Changes to a minibinder against a STAS-like domain-containing protein

The target is a STAS-like domain-containing protein from a Deltaproteobacteria bacterium, possibly a single domain of it. The site consists largely of loops and mixes charged side chains with small nonpolar and polar ones.

Target sequence: MTDRNMATIKIYDLLRKRALVTRESARAIKDLLVAPLDPNGGALALDFSGIEAVTPSFVDEIITVLGEAASVGRKGLRVVFLNPPTRLSGKFLAIARRHGLHMVESLPGTWTITKDAPAAETLP

Starting minibinder, 71 residues: SIKRELSRRLSEVFQKGIELAGDDILVSPSAKPSQLSREALEEILSFFKNEHGLSEEDVKLARALWELRNQ

This is the structural model for those sequences.
Amino acid sequence: MTDRNMATIKIYDLLRKRALVTRESARAIKDLLVAPLDPNGGALALDFSGIEAVTPSFVDEIITVLGEAASVGRKGLRVVFLNPPTRLSGKFLAIARRHGLHMVESLPGTWTITKDAPAAETLP
Amino acid sequence: SIKRELSRRLSEVFQKGIELAGDDILVSPSAKPSQLSREALEEILSFFKNEHGLSEEDVKLARALWELRNQ
Repeated sequence: MTDRNMATIKIYDLLRKRALVTRESARAIKDLLVAPLDPNGGALALDFSGIEAVTPSFVDEIITVLGEAASVGRKGLRVVFLNPPTRLSGKFLAIARRHGLHMVESLPGTWTITKDAPAAETLP
Repeated sequence: SIKRELSRRLSEVFQKGIELAGDDILVSPSAKPSQLSREALEEILSFFKNEHGLSEEDVKLARALWELRNQ
């Protein structure tokens, strides 16, 4: 299998909020975040167009929700944040690392978040 | 100018909320609080008050400053 369909979720259209500040907001879209994730690995784009602020708590809850989905035997996780309201910072990198994920700003306005399959671990 | 002073004062109140929230909020560093939409401002002020203890007086002050700045 060479490619996966990438679902794109425009968060403003779902939540109708311009600031994403609570874990409750993240939980409110949990089923929509999880549904497009393929058990064999899938790509999900979260489009932050129209969002003016986020909290680490909101992002942490998004990652928690996606991490739960990945733990159900899915192979690899790939999420892209499109048009985040800020540049990638150490707070978000630390959050990703605590969840065992890799986060990088691959292009200005684009953050890529990945979890390797378990066989990709380098430590004994 | 009056607009500059209103923005500065709004930023001072907003900074109180940011200090109370610690690392639990990130707002665009290139946008001043006066440049937030009303919708975003209200969500953030509610967050500061309900989750981090910003006083109702400071919420009212921030809202009033934002309204004066943005008429």

All structures and binding outcomes described here are computed, not measured.

The starting binder meets the target with a long loop and its second helix. In the loop, Asp23 forms a salt bridge with target Lys91, Leu26 pairs its backbone with that of target Val54, and Ser37 hydrogen-bonds to target Glu52. On the helix, Glu43 forms a salt bridge with target Lys17, while Ala40, Ile44 and Phe47 supply nonpolar contacts. Each mutant is made from and compared with the template, the best design so far, and replaces it only if predicted to bind better.

(1) In the S37V/A40I/E51A mutant, the predicted interaction with the target is weakened. In the template, binder Ser37 hydrogen-bonds to target Glu52, Ala40 rests against target Arg18 and Glu52, and binder Glu51 has no stable contact. The mutant cannot be placed reliably on the target. Losing the serine hydroxyl or adding nonpolar bulk beside charged residues could be responsible, but the changes cannot be separated.

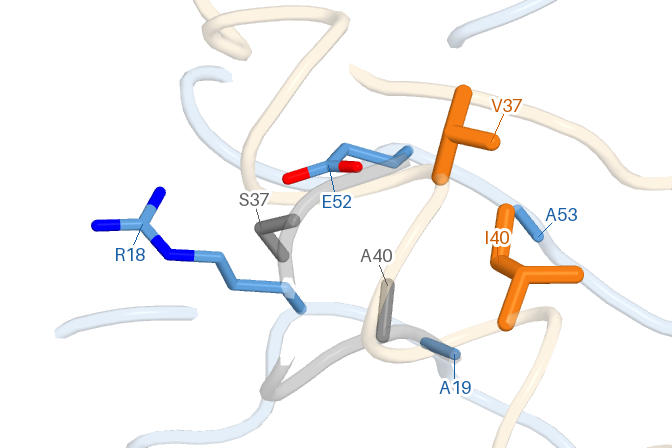
A40I and S37V overlaid on the template's pose near target Arg18, Ala19, Glu52 and Ala53, with old side chains gray, new ones orange and target residues blue. The close-ups each come from a single predicted structure, whose polar contacts are dashed; the description keeps to bonds found in a majority of the models.

(2) L26H with P29R is predicted to be neutral for binding. Binder His26 keeps leucine's backbone bond to target Val54 and its packing against Thr86 and Phe92, and adds Pro56. Binder Arg29 only grazes target Pro85, where proline had no lasting contact. Position 26 thus appears not to require leucine.

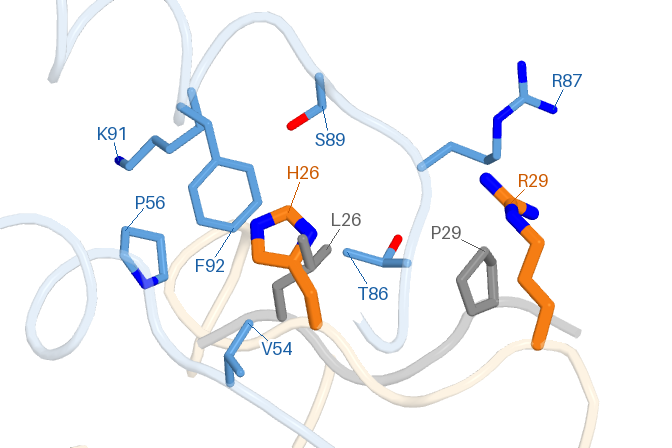
L26H and P29R, with target residues including Val54, Pro56, Thr86 and Phe92.

(3) For the I25P/F47R mutant, modelled binding is on par with that of the template. Binder residue 25 moves from target Thr55 to Lys91, while Arg47 covers target Val21 and Thr55 as phenylalanine did, presumably with its aliphatic stem. Binder Leu26 trades target Val54, Thr86 and Phe92 for Ala53, and binder Asp24 gains a hydrogen bond to the backbone of target Ser57. These gains and losses may cancel.

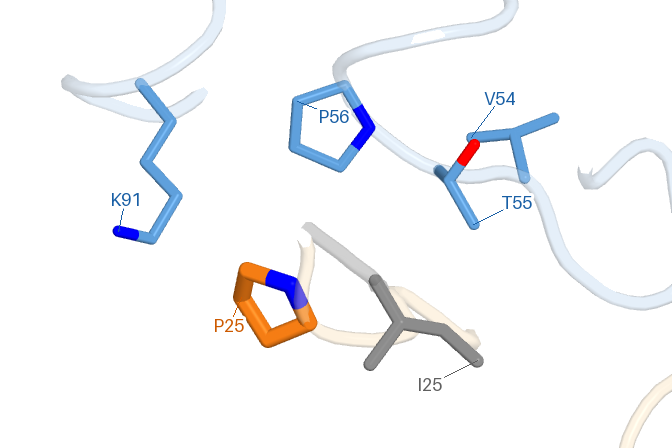
I25P beside target Val54, Thr55, Pro56 and Lys91.

(4) In the S37P mutant, the computed interaction is preserved. Proline has neither a hydroxyl nor a backbone NH, and binder residue 37 gives up its hydrogen bonds to target Glu52 to lie against Arg18. Those bonds seem dispensable, at least when other packing replaces them.

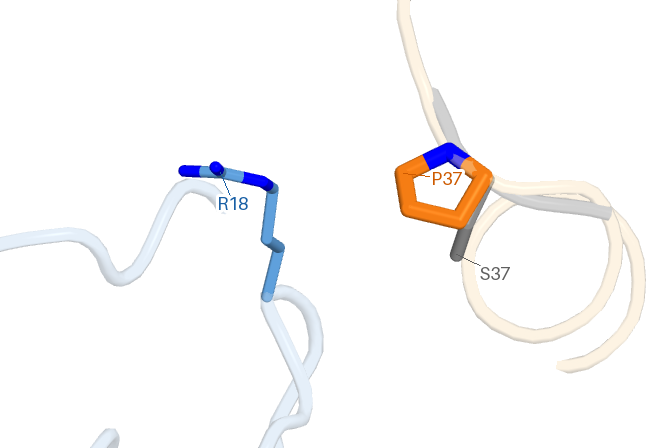
S37P beside target Arg18, with the template overlaid on the new pose.

(5) A40W with E43R is predicted to be unfavorable for binding. No dependable bound structure emerges. Tryptophan puts a large ring where binder Ala40 met target Arg18 and Glu52, and arginine reverses the charge that paired binder Glu43 with target Lys17. Crowding, repulsion or both could account for the loss.

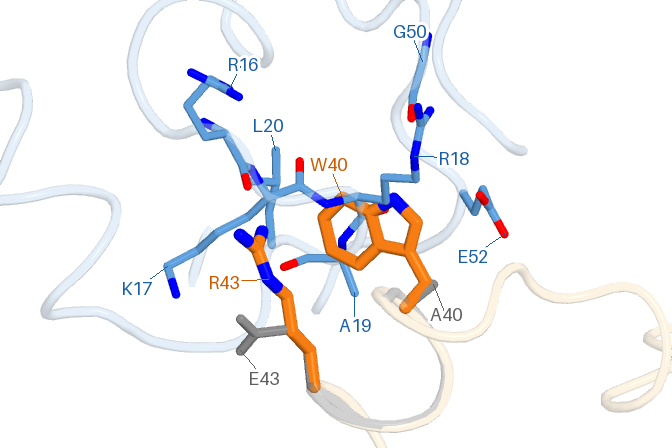
A40W and E43R overlaid on the template's pose, near target residues including Lys17, Arg18 and Glu52.

(6) The L26D mutant is expected to bind more strongly than the template. Binder Asp26 loses leucine's backbone bond to target Val54 and its contact with Thr86, but keeps Phe92, packs against Pro56 and Lys91, and hydrogen-bonds to Ser89. The binder backbone at Gly22 and Ile25 also gains hydrogen bonds to target Lys91. A carboxylate plausibly suits this serine and lysine neighborhood. L26D is carried forward.

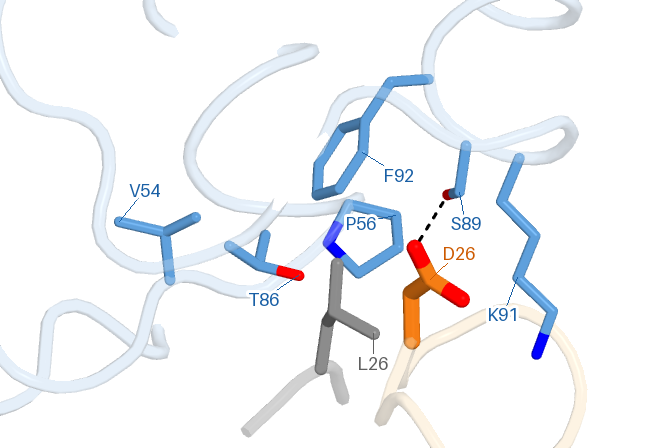
L26D among target Val54, Pro56, Thr86, Ser89, Lys91 and Phe92.

(7) In the D24E mutant, the modelled interaction is weakened. Binder Asp24 hydrogen-bonds to both the backbone and the side chain of target Ser57, whereas Glu24 keeps only the side-chain bond. Binder Gly22 also loses its bond to target Lys91. Since the charge is unchanged, the extra methylene probably spoils the local fit.

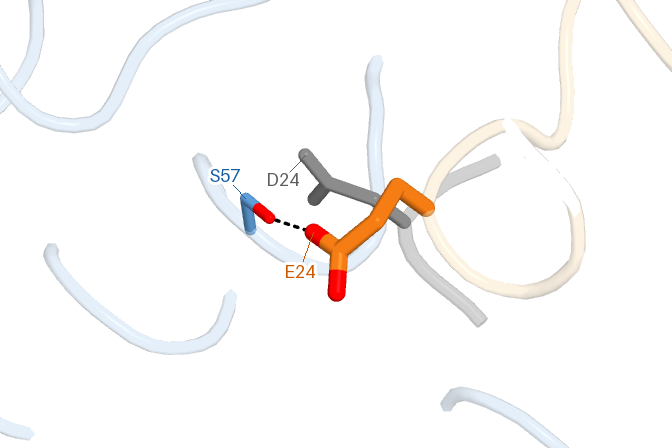
D24E beside target Ser57.

(8) A40L is predicted to be strongly unfavorable for binding. Binder Ala40 sits against target Arg18 and Glu52, and with leucine there the complex cannot be modelled with confidence. This single change suggests that nonpolar bulk is poorly tolerated at this polar spot, consistent with the mutants containing Ile40 and Trp40.

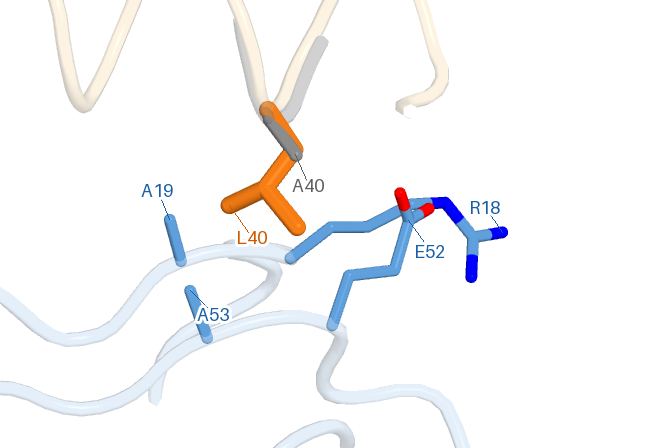
A40L overlaid on the template's pose near target Arg18, Ala19, Glu52 and Ala53.

(9) For the A40E mutant, computed binding is stronger than that of the template. In place of alanine's packing against target Arg18 and Glu52, binder Glu40 lies along target Lys17 and hydrogen-bonds to the backbone of Arg18 and Ala19. Unlike leucine, a carboxylate can accept bonds from backbone NH groups, which likely explains the difference. The binder shifts, pairing the backbones of its Asp26 and Ser28 with target Val54 and Glu52, respectively, while giving up hydrogen bonds to target Lys91 and the Ser57 side chain. A40E joins the template.

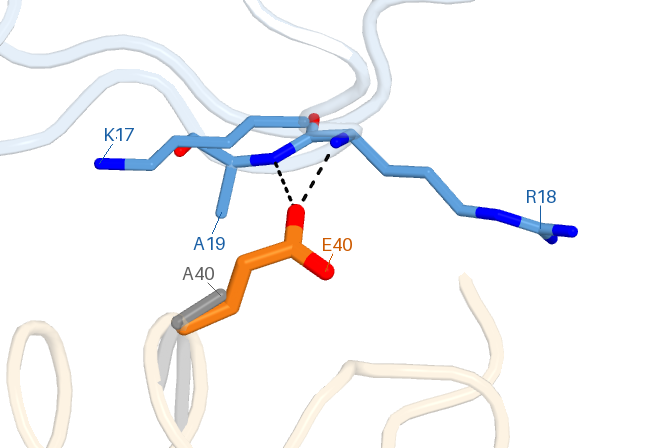
A40E beside target Lys17, Arg18 and Ala19, with the previous template overlaid on the new pose.

(10) In the E43M mutant, the predicted interaction is weakened. Binder Glu43 forms a salt bridge with target Lys17 and touches Thr22. Met43 instead meets target Pro56 and Arg87, with the binder in a different pose. The charge pair may therefore help to position the helix.

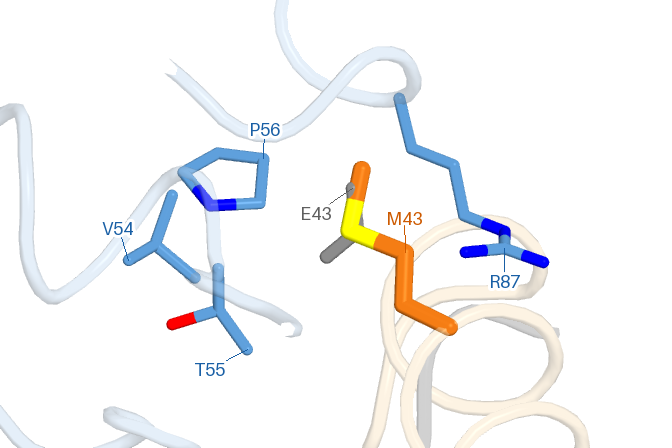
E43M with target Val54, Thr55, Pro56 and Arg87, the template overlaid on the new pose.

(11) F47Y is expected to be neutral for binding. Binder Tyr47 rests on target Val21 and Thr55 just as phenylalanine does, and binder Asp23 gains contact with target Lys91. The added hydroxyl finds no hydrogen-bond partner on the target, which may be why it brings no benefit.

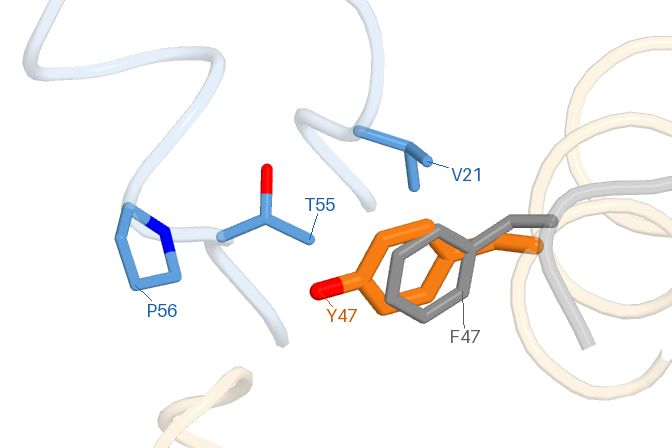
F47Y beside target Val21, Thr55 and Pro56.

(12) The D24P/V27A mutant is predicted to bind far more weakly than the template. Before the changes, binder Asp24 lies against target Pro56 and binder Val27 brushes target Glu52 and Ala53. Afterward, no reliable placement is found. Proline may distort the loop, or the smaller alanine may leave it less supported, but neither change is tested alone.

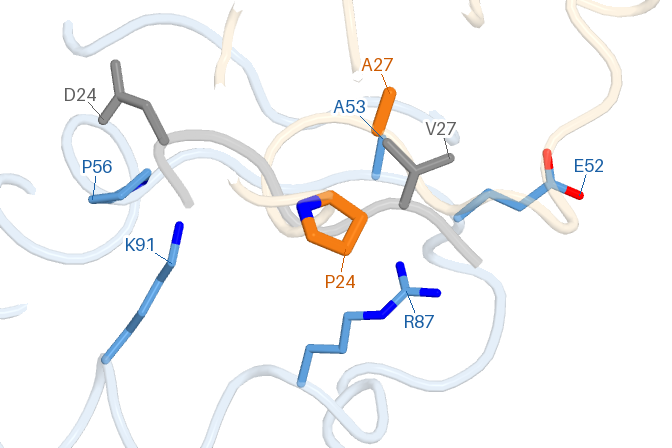
D24P and V27A overlaid on the template's pose near target Glu52, Ala53, Pro56, Arg87 and Lys91.

(13) In the S7D/A31F mutant, the computed interaction is strengthened. Binder residue 7, in the first helix, has no stable target contact in either form, and residue 31 packs against target Glu52 as both alanine and phenylalanine. The ring may cover more surface, but the contacts do not explain the gain or assign it to either change. Both are carried forward.

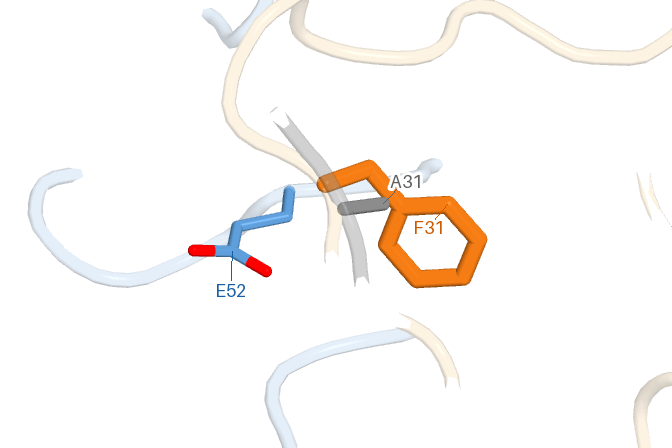
A31F beside target Glu52.

(14) E43N is predicted to be highly unfavorable for binding. Binder Asn43 retains glutamate's contact with target Thr22 but, being shorter and uncharged, loses the salt bridge to Lys17. Together with E43M, this points to the charge pair as the main contribution of this position.

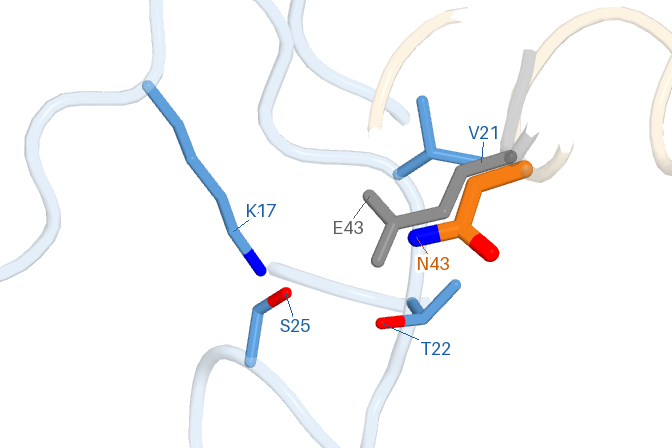
E43N near target Lys17, Val21, Thr22 and Ser25.

(15) For the I44A mutant, modelled binding is weaker than that of the template. Binder Ile44 packs against target Val21, which alanine scarcely reaches. Cutting the side chain back to a methyl group probably removes too much nonpolar surface from this face of the helix.

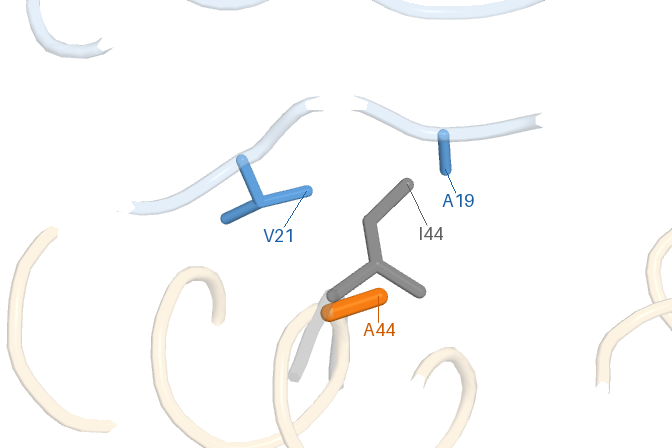
I44A beside target Ala19 and Val21.

(16) In the D26G/I44V/F47M mutant, the predicted interaction is strengthened. Binder Gly26 keeps the backbone pairing with target Val54 but sheds aspartate's contacts with Phe92 and the Ser89 backbone. Binder Val44 only skims target Ala19 and Val21, Met47 takes over phenylalanine's packing against target Val21 and Thr55, and binder Ile25 leaves target Thr55. These contacts, mostly reduced, do not explain the gain. Flexibility at glycine or methionine might ease the fit, but no single change can be credited. All three enter the template.

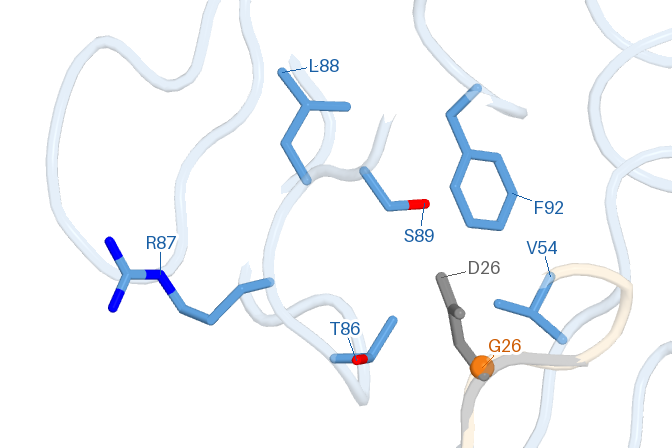
D26G, with target residues including Val54, Ser89 and Phe92.

(17) The combination of D23T, F31L and E43P is computed to be strongly unfavorable for binding. Binder residue 23 moves from target Lys91 to Ser89, while residue 31 stays on target Glu52. Binder Pro43 trades target Lys17 and Thr22 for Val21, which binder Met47 no longer contacts. The lost salt bridge and proline's tendency to disrupt helices are likely causes, although the other changes may contribute.

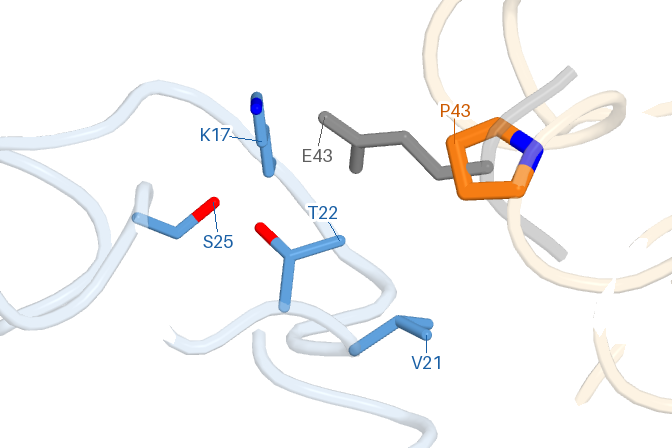
E43P near target Lys17, Val21, Thr22 and Ser25.

(18) The S1N/Q35S mutant is expected to bind about as well as the template, which is retained. Binder residue 1 makes no persistent contact in either form. Binder Ser35 still packs against target Arg18 but lacks the hydrogen bond made by the Gln35 backbone, suggesting that this bond contributes little.

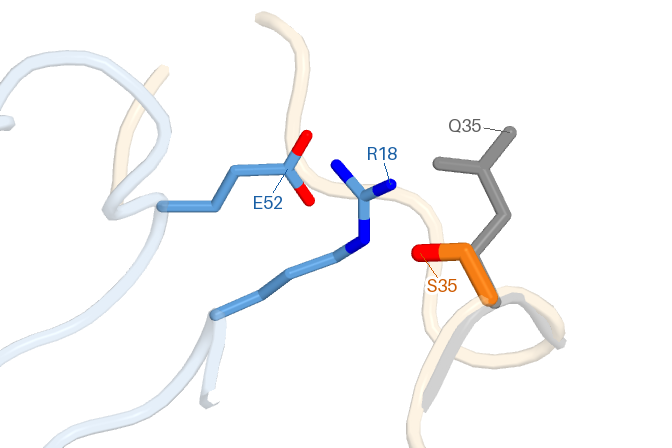
Q35S beside target Arg18 and Glu52.

The best design overall is mutant 16, which differs from the start by S7D, L26G, A31F, A40E, I44V and F47M. It is predicted to bind far better than the starting minibinder, and its interface is modelled with confidence.

Final sequence: SIKRELDRRLSEVFQKGIELAGDDIGVSPSFKPSQLSREELEEVLSMFKNEHGLSEEDVKLARALWELRNQ

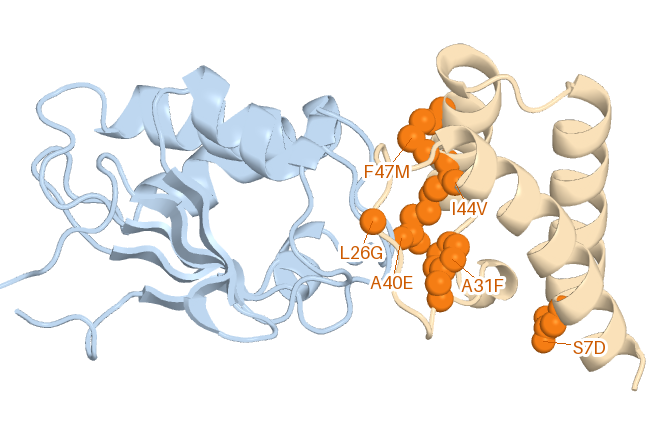
The final complex, with the target pale blue, the binder pale orange and the side chains that differ from the start shown as orange spheres.

The predictions favor a binder whose second helix presents acidic side chains to the target loop from Lys17 to Ala19. Binder Glu40 hydrogen-bonds to that loop's backbone, and Glu43 forms a salt bridge with target Lys17, as does binder Glu39, which is not varied. Further along the helix, position 44 appears to need more nonpolar bulk than alanine offers, and position 47 accepts a range of long or aromatic side chains that cover target Val21 and Thr55.

In the binder loop, the favored design pairs the backbones of Gly26 and Ser28 with target Val54 and Glu52, so position 26 needs no large side chain. Binder Asp23 and Asp24 engage target Lys91, and binder Phe31 lies against target Glu52, though its benefit is seen only alongside S7D. The predictions argue against bulky nonpolar residues at binder position 40, loss of the negative charge at 43, alanine at 44, glutamate at 24, and proline at 24 combined with alanine at 27.